Student: What is the target, and which site are we looking at?

Tutor: It is RsfS, a bacterial ribosomal silencing factor. The site spans a sheet of strands, a neighboring helix and nearby loops.

Student: Here is the target: MPRRPASLDVVHSAALAAHSKKARDPVALDLRDLKGVADYFFICSASSEVQVKAVAEAIEDKLRSLGARPWHVEGREGRRWVLLDYVDVVVHVFHEKTREYYMLDRLWGDARSVDLGLDDAD

And the starting nanobody: QWQLVESGGGLVQAGGSLRLSCTASGFISSISLAGWYRQTAGNEREWVAFIIGRRNLLYADSVKGRFTISRDNAKNTVYLQMNSLKPEDTAVYYCATMSADSDEGPSWGQGTPVTVSS

Predicted structure:
């Protein structure tokens, strides 16, 4: 039977799935030193609502193949901010305008980044 | 659209405590992000504490260990308990909410002023 994957493995798998759909500006934040229940956030952007859907679905499909299902999902129909809660990891897929409009990037500046190993330089 | 009512601000001496409240007119469990920003004169708003998703709590380093955010779904209310207040905490405090299921931008309250005197 599949075991629930480690939270860092969930982050890396989400990042690879998002990359496969050309998601932009991926960031993973290490929250373990903060007063919260999740270990990590994974955050990325897409340039259209269609791409937001595609990225979120790719992440869900990849994590399902590893035996993980989201505990809670928000924003699936709006496609401007999709939140996939895997308990230890929370995935955020934003339309890029929504990410900029809400200025949520300032919240993430207080956490340490996780090296995702996705620097393709191009 | 959510309507937000903030309360609980005021004047307090350093070392004292205040509890801020933010009551939403809708069902708060559908809100994806709720929390507090603060703003001093001439500066941009800075984040203070947030509940993200269902249970993820985040605090700015300047308030960790002194402030506690919570929500009470029965009262449709988000609280900020502020203990060990310092003059540097003097600001207008704003409640903010966001929903991933909404086409609307962030909802802000009018702000509640907090003054911490030495």
């Amino acid at each position: 039977m599949p075991r629930r994957p480690a939270s860092l493995d969930v982050v890396h798998s989400a990042a690879l799935a998002a990359h496969s759909k050309k998601a932009r500006d991926p960031v993973a934040l290490d929250l373990r030193d903060l007063k919260g229940v999740a270990d990590y956030f994974f955050i990325c952007s897409a340039s259209s609502e269609v791409q937001v859907k595609a990225v979120a679905e790719a992440i869900e499909d990849k994590l399902r193949s590893l035996g993980a299902r989201p505990w809670h999902v928000e924003g699936r129909e709006g496609r401007r901010w999709v939140l996939l809660d895997y308990v230890d990891v929370v995935v955020h897929v934003f339309h890029e305008k929504t990410r900029e409009y809400y200025m949520l990037d300032r919240l993430w500046g207080d956490a340490r980044s996780v090296d995702l190993g996705l620097d393709d330089a191009d | 659209q959510w309507q937000l009512v903030e309360s609980g601000g005021g004047l307090v001496q350093a070392g004292g405590s205040l509890r801020l409240s933010c009551t939403a007119s809708g069902f708060i469990s559908s809100i994806s992000l709720a929390g507090w920003y603060r703003q001093t004169a001439g500066n941009e708003r800075e984040w203070v504490a947030f509940i993200i998703g269902r249970r993820n709590l985040l605090y700015a380093d300047s308030v960790k260990g002194r402030f506690t955010i919570s929500r009470d779904n029965a009262k449709n209310t988000v609280y900020l308990q502020m203990n060990s207040l310092k003059p540097e905490d003097t600001a207008v405090y704003y409640c903010a909410t966001m929903s991933a299921d909404s086409d609307e931008g962030p909802s802000w309250g009018q702000g509640t002023p907090v003054t911490v005197s030495s």

Tutor: Numbering is sequential along each chain. Every structure and outcome here is computed rather than measured.

Student: What's the likely effect of G53K and Y59D, in the binder's CDR2?

Tutor: Likely no real change. Neither version can be placed reliably on the target, so there are no contacts to compare. The start remains the working design.

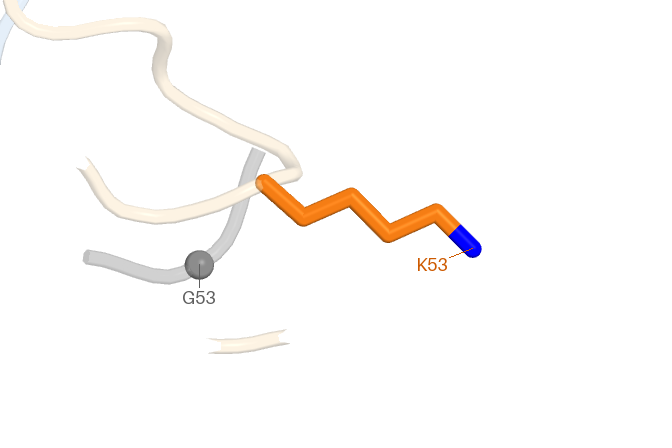
G53K, with the old binder laid onto the new pose: old side chains are gray, new ones orange and target residues blue, though none is near enough to draw here. Only one of the repeated predictions is pictured each time, with dashes for its possible hydrogen bonds; some don't hold up in repeat predictions, and the text doesn't count them.

Student: Would L58I and Y59L, with D101S in CDR3, be expected to mature affinity?

Tutor: No, predicted affinity stays flat. The placement is still uncertain, and we keep the start.

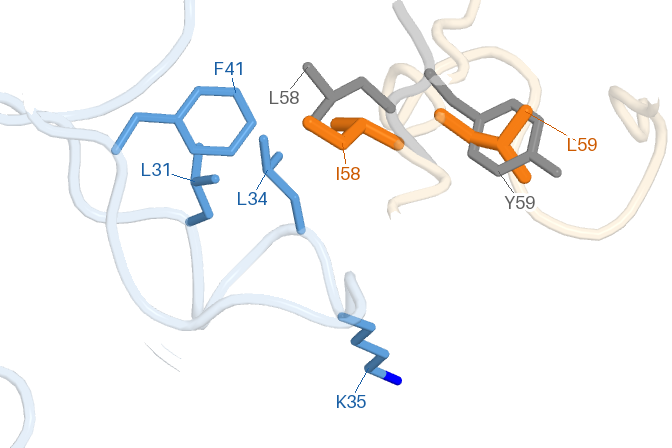
L58I and Y59L, with target L31, L34, K35 and F41.

Student: How do S30R in CDR1 and D101Y change predicted affinity?

Tutor: They probably raise it. A credible pose appears, with binder Y101 lying against target E74 and G75, while R30 makes no lasting contact. Removing a negative charge near E74 may help, but neither mutation is tested alone. This becomes the working design.

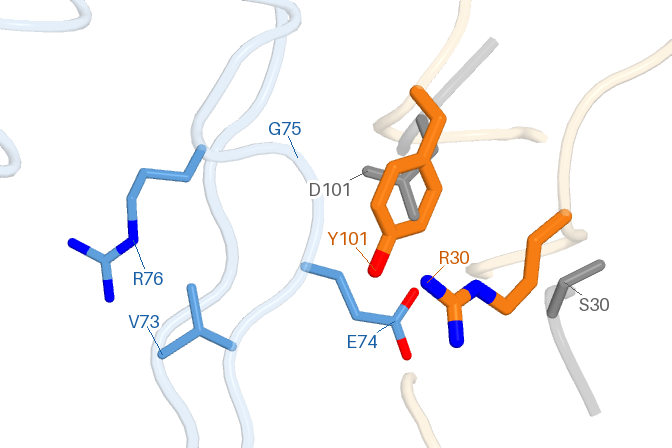
D101Y and S30R, with target V73, E74, G75 and R76.

Student: Are M98L and P106L, in CDR3, an improvement on that?

Tutor: No, a predicted setback. Binder M98 nestles among target W81, F94, T98 and Y102, and P106 also meets that tyrosine. Branched leucine may fit this aromatic patch less well than flexible methionine, or proline's rigidity may be missed. The new pose is too uncertain to tell.

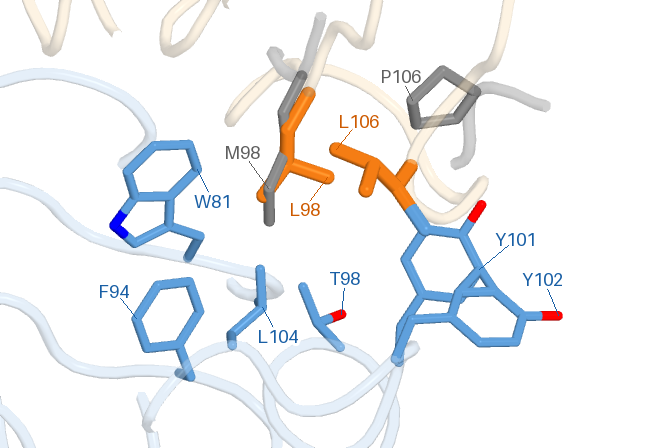
M98L and P106L, with target W81, F94, T98 and Y102.

Student: Suppose L33F in CDR1 and S99K in CDR3 were present. Would the binder be poorer?

Tutor: Yes, far poorer by prediction. Binder L33 rests on target W81 and S99 grazes it, whereas the variant has no dependable placement. Larger side chains may crowd that tryptophan.

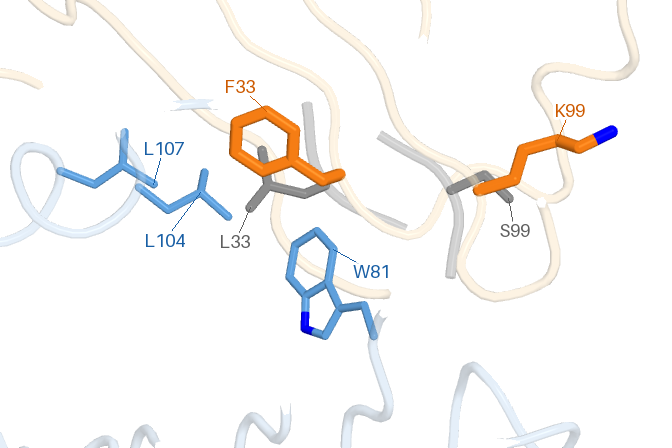
L33F and S99K, with target W81, L104 and L107.

Student: Going by predicted binding, is the CDR2 variant R54H, R55Y, L57T worth synthesizing?

Tutor: No, it is predicted to bind much worse. Both arginines lie against target W71, R54 also hydrogen-bonds to target H72, and L57 skims target G36. The pose becomes doubtful, perhaps because rigid rings cannot follow the paths of flexible arginines.

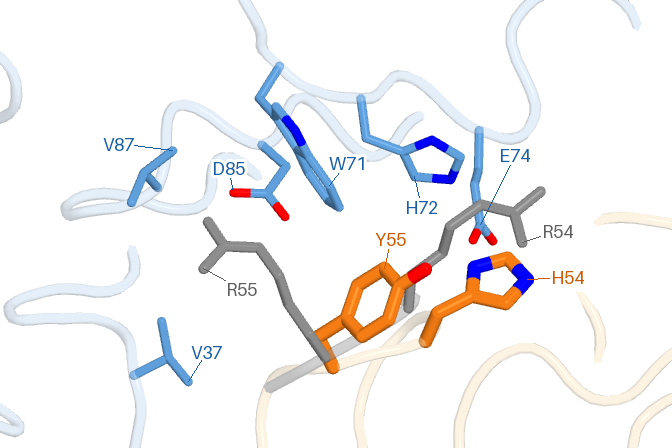
R55Y and R54H, with target W71, H72 and D85.

Student: What's the likely effect of R54G with A100P?

Tutor: A predicted loss in binding, with no clear pose. Glycine removes the side chain that meets target W71 and H72. Proline may distort CDR3 where A100 fits against target E74 and W81.

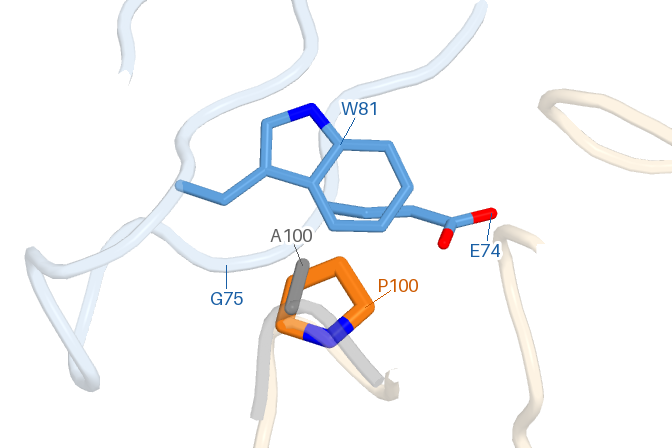
A100P, with target E74, G75 and W81.

Student: Would A100P with P106I count as affinity maturation?

Tutor: No, predicted affinity erodes sharply, and the placement is unresolved. Adding one proline and removing another may reshape CDR3, which spans target E74, W81 and Y102. Both steps containing A100P lose, though neither isolates it.

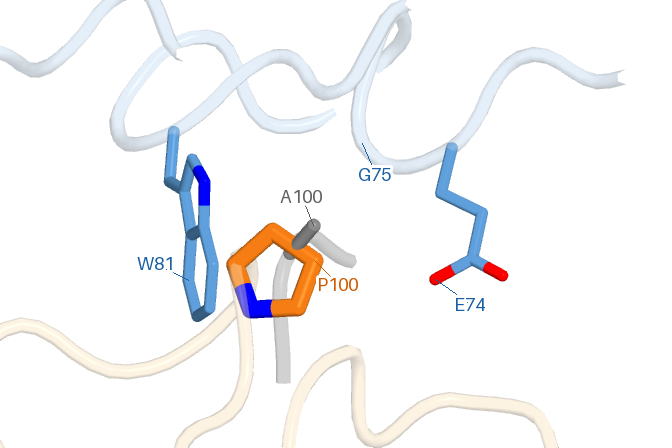
A100P, beside target E74, G75 and W81.

Student: How do R55Q and S99I change modelled affinity?

Tutor: They are predicted to lower it greatly, leaving no trustworthy pose. Glutamine gives up reach and a positive charge that could suit the ring of target W71. Isoleucine adds bulk where serine only brushes target W81.

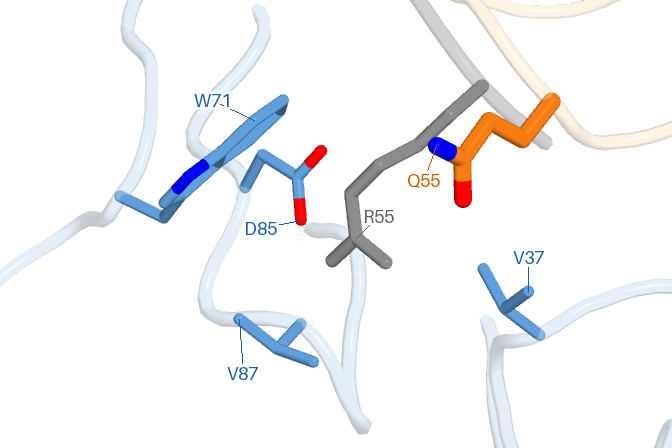
R55Q, with target V37, W71, D85 and V87.

Student: Do G53N, R54L and D103W improve on the working design?

Tutor: No, they are predicted to set it back. Binder G53 lightly touches target E74 and L83, R54 hydrogen-bonds to target H72, and D103 grazes target R80. Without a reliable new pose, the contacts cannot assign blame.

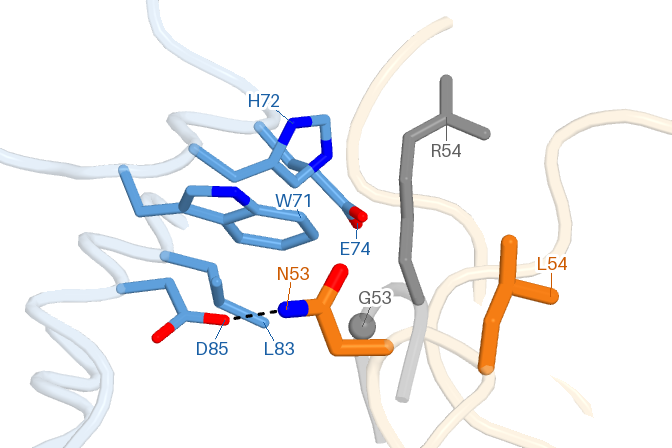
G53N and R54L, with target W71, H72, E74 and L83.

Student: With I31N in CDR1 and S99W, would it be expected to be a poorer binder?

Tutor: Yes, we expect a much poorer one, of uncertain placement. Binder I31 and S99 make only glancing contact with target E74 and W81, respectively. Lysine, isoleucine and tryptophan at 99 all accompany large losses, suggesting little room there, although each comes with another mutation.

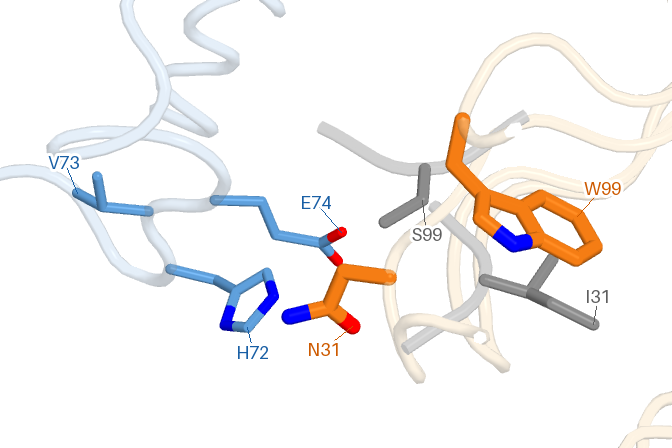
I31N and S99W, laid onto the earlier design's pose, with target H72, V73 and E74.

Student: Is A100Y with Y101Q worth making?

Tutor: No, it is predicted to bind less well, and its pose is unclear. Tyrosine may be too large for alanine's place beside target E74 and W81, while glutamine removes the ring lying on target E74 and G75.

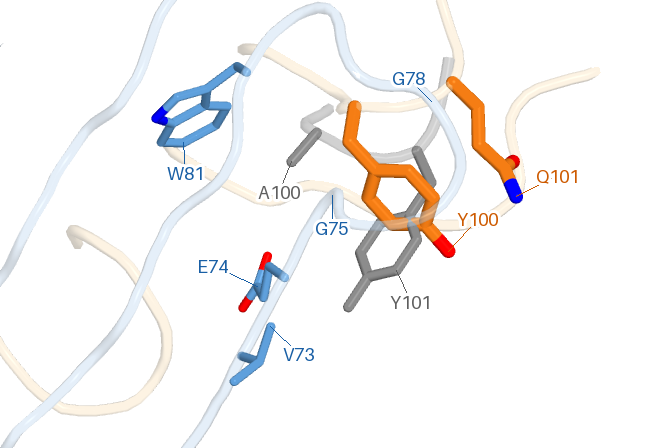
A100Y and Y101Q, with target E74, G75 and W81.

Student: What should I expect from G53F and Y101N?

Tutor: A drop in computed binding, again without a settled pose. Phenylalanine may crowd target E74 and L83, which glycine just reaches. Asparagine also offers less surface than tyrosine to target E74 and G75.

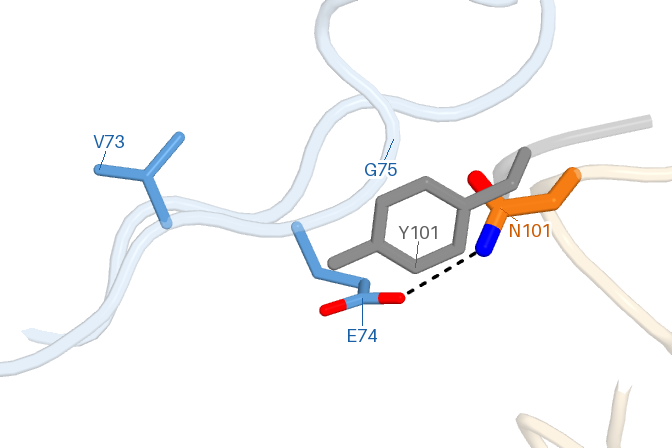
Y101N, with target V73, E74 and G75.

Student: Would R55M, A100K and P106T mature affinity?

Tutor: No, modelled affinity erodes. The original residues meet target W71, E74, W81 and Y102, but their replacements cannot be located with confidence. Lost charge at 55, bulk at 100 or a looser CDR3 could each contribute.

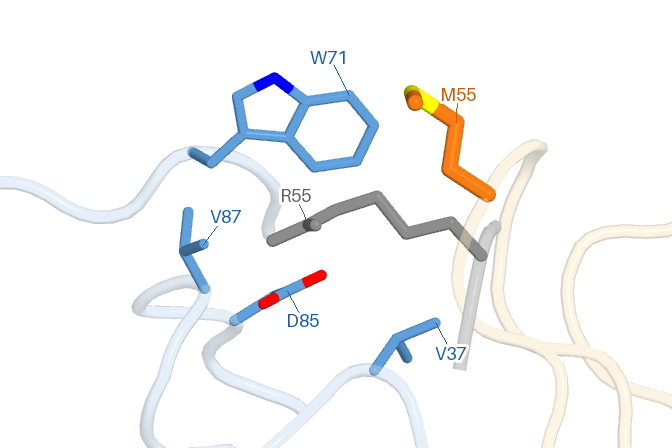
R55M, with target V37, W71, D85 and V87.

Student: How do R54L, N56I and Y101D change affinity?

Tutor: They are expected to raise it greatly, giving a new working design. Binder N56 only skims target V37, A38, D85 and V90, whereas I56 settles against F41 and V90, hydrophobic partners suited to isoleucine. L54 keeps contact with target W71 and H72 without the hydrogen bond. The restored D101 just brushes target G75, E77 and G78.

Elsewhere, binder R30 gains a salt bridge to target E74, and binder Y37 and F50 meet target M103 and L104, though M98 leaves target F94. Since R54L also appears in a losing step, N56I is a tempting explanation, but it is not isolated.

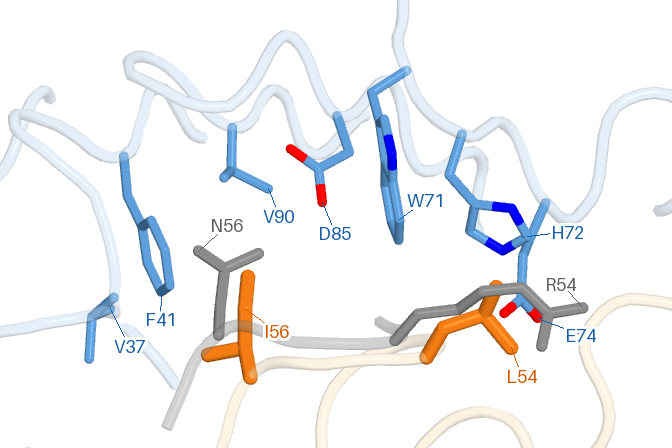
N56I and R54L, with target F41, W71, H72 and V90.

Student: Are I28T, S102Y and P106L an improvement over this design?

Tutor: Yes, a predicted improvement, and all three carry forward. Binder P106 contacts target Y101 and Y102, while L106 lies along K97 and Y101 of that helix, plausibly against lysine's hydrocarbon stem and tyrosine's ring. Position 28 makes no steady contact either way, and binder 102 gives up a faint touch on target R80.

The salt bridge from binder E44 to target R106 disappears, as do the contacts of M98 with target T98 and A100 with target E74. The contacts therefore explain the gain only partly, especially as P106L earlier loses alongside M98L.

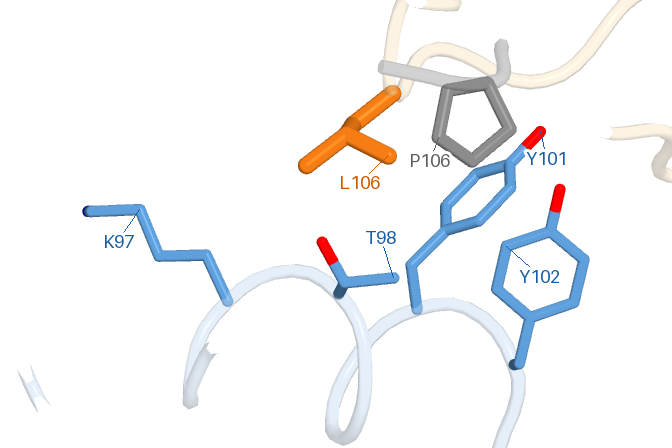
P106L, with target K97, T98, Y101 and Y102.

Student: Suppose S32N, L54W and T97D were present. Would binding suffer?

Tutor: Yes, severely, in the prediction. N32 keeps serine's contact with target W81. W54 retains target H72 and hydrogen-bonds to E74, but leaves W71. D97 loses the backbone hydrogen bond to target Y102 and grazes target E100, where like charges may repel. The pose shifts: binder L33 and Y37 lose target Y102, and W47 loses its bond to the backbone of target M103.

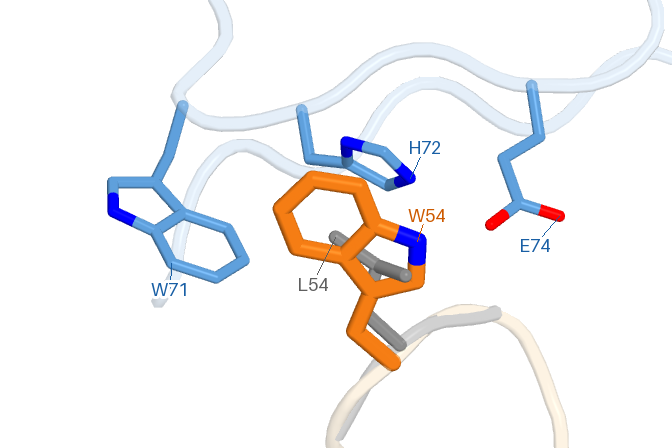
L54W, with target W71, H72 and E74.

Student: Is R30K, I56T, L106Q worth synthesizing?

Tutor: No, it is expected to bind far worse. K30 preserves the salt bridge to target E74, but T56 holds only F41, losing V90, and Q106 trades target K97 for Y102. Binder F50, M98 and A100 gain contacts, yet L33, Y37 and W47 suffer the same losses as in the previous step. Polar replacements for two hydrophobic residues may loosen the wider interface.

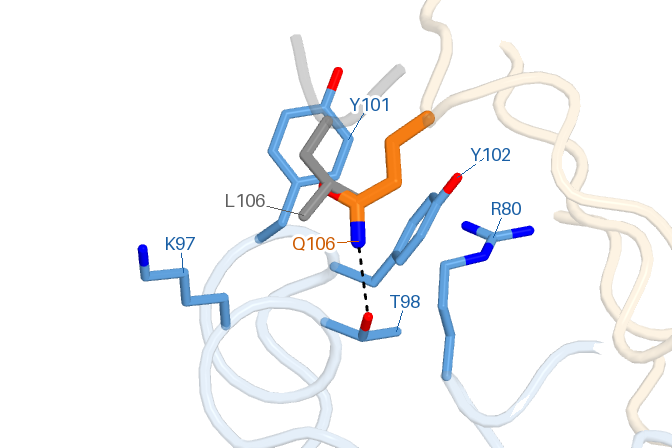
L106Q, with target K97, T98, Y101 and Y102.

Student: Which design is best overall?

Tutor: The one carrying I28T, S30R, R54L, N56I, S102Y and P106L, with position 101 back to aspartate. Its interface is confidently modelled, and it is predicted to bind far better than the start.

Its sequence is: QWQLVESGGGLVQAGGSLRLSCTASGFTSRISLAGWYRQTAGNEREWVAFIIGLRILLYADSVKGRFTISRDNAKNTVYLQMNSLKPEDTAVYYCATMSADYDEGLSWGQGTPVTVSS

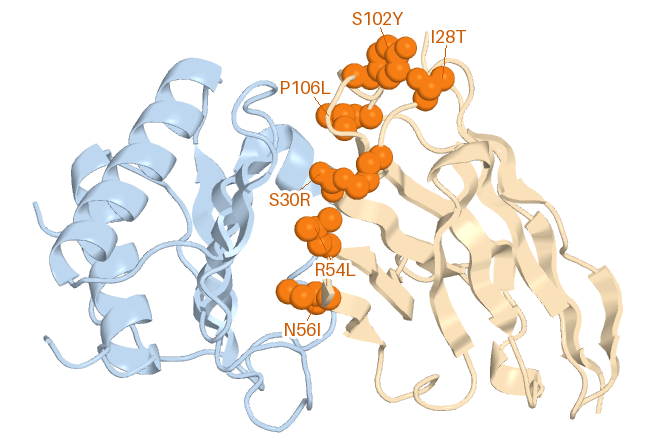
The final complex, with the target pale blue, the binder pale orange and side chains that differ from the start as orange spheres.

Student: So what does this target want from a binder?

Tutor: The predictions favor aliphatic CDR2 side chains over the target's sheet: I52 against F41, W81 and L83, L54 against W71 and H72, I56 against F41 and V90, and L58 against F41. Positive charges complement them, with binder R30 pairing with target E74 and R55 with target D85.

Binder L33 and M98 bridge target W81 and Y102, L106 covers target K97 and Y101, and the CDR3 backbone hydrogen-bonds to both tyrosines. The framework aromatics Y37 and W47 bond to the target backbone from Y102 to L104.

The predictions disfavor enlarging binder S99 or A100, replacing R55, tryptophan at 54, aspartate at 97, and polar residues at 56 and 106. Each warning is an inference, because these mutations all come in combinations.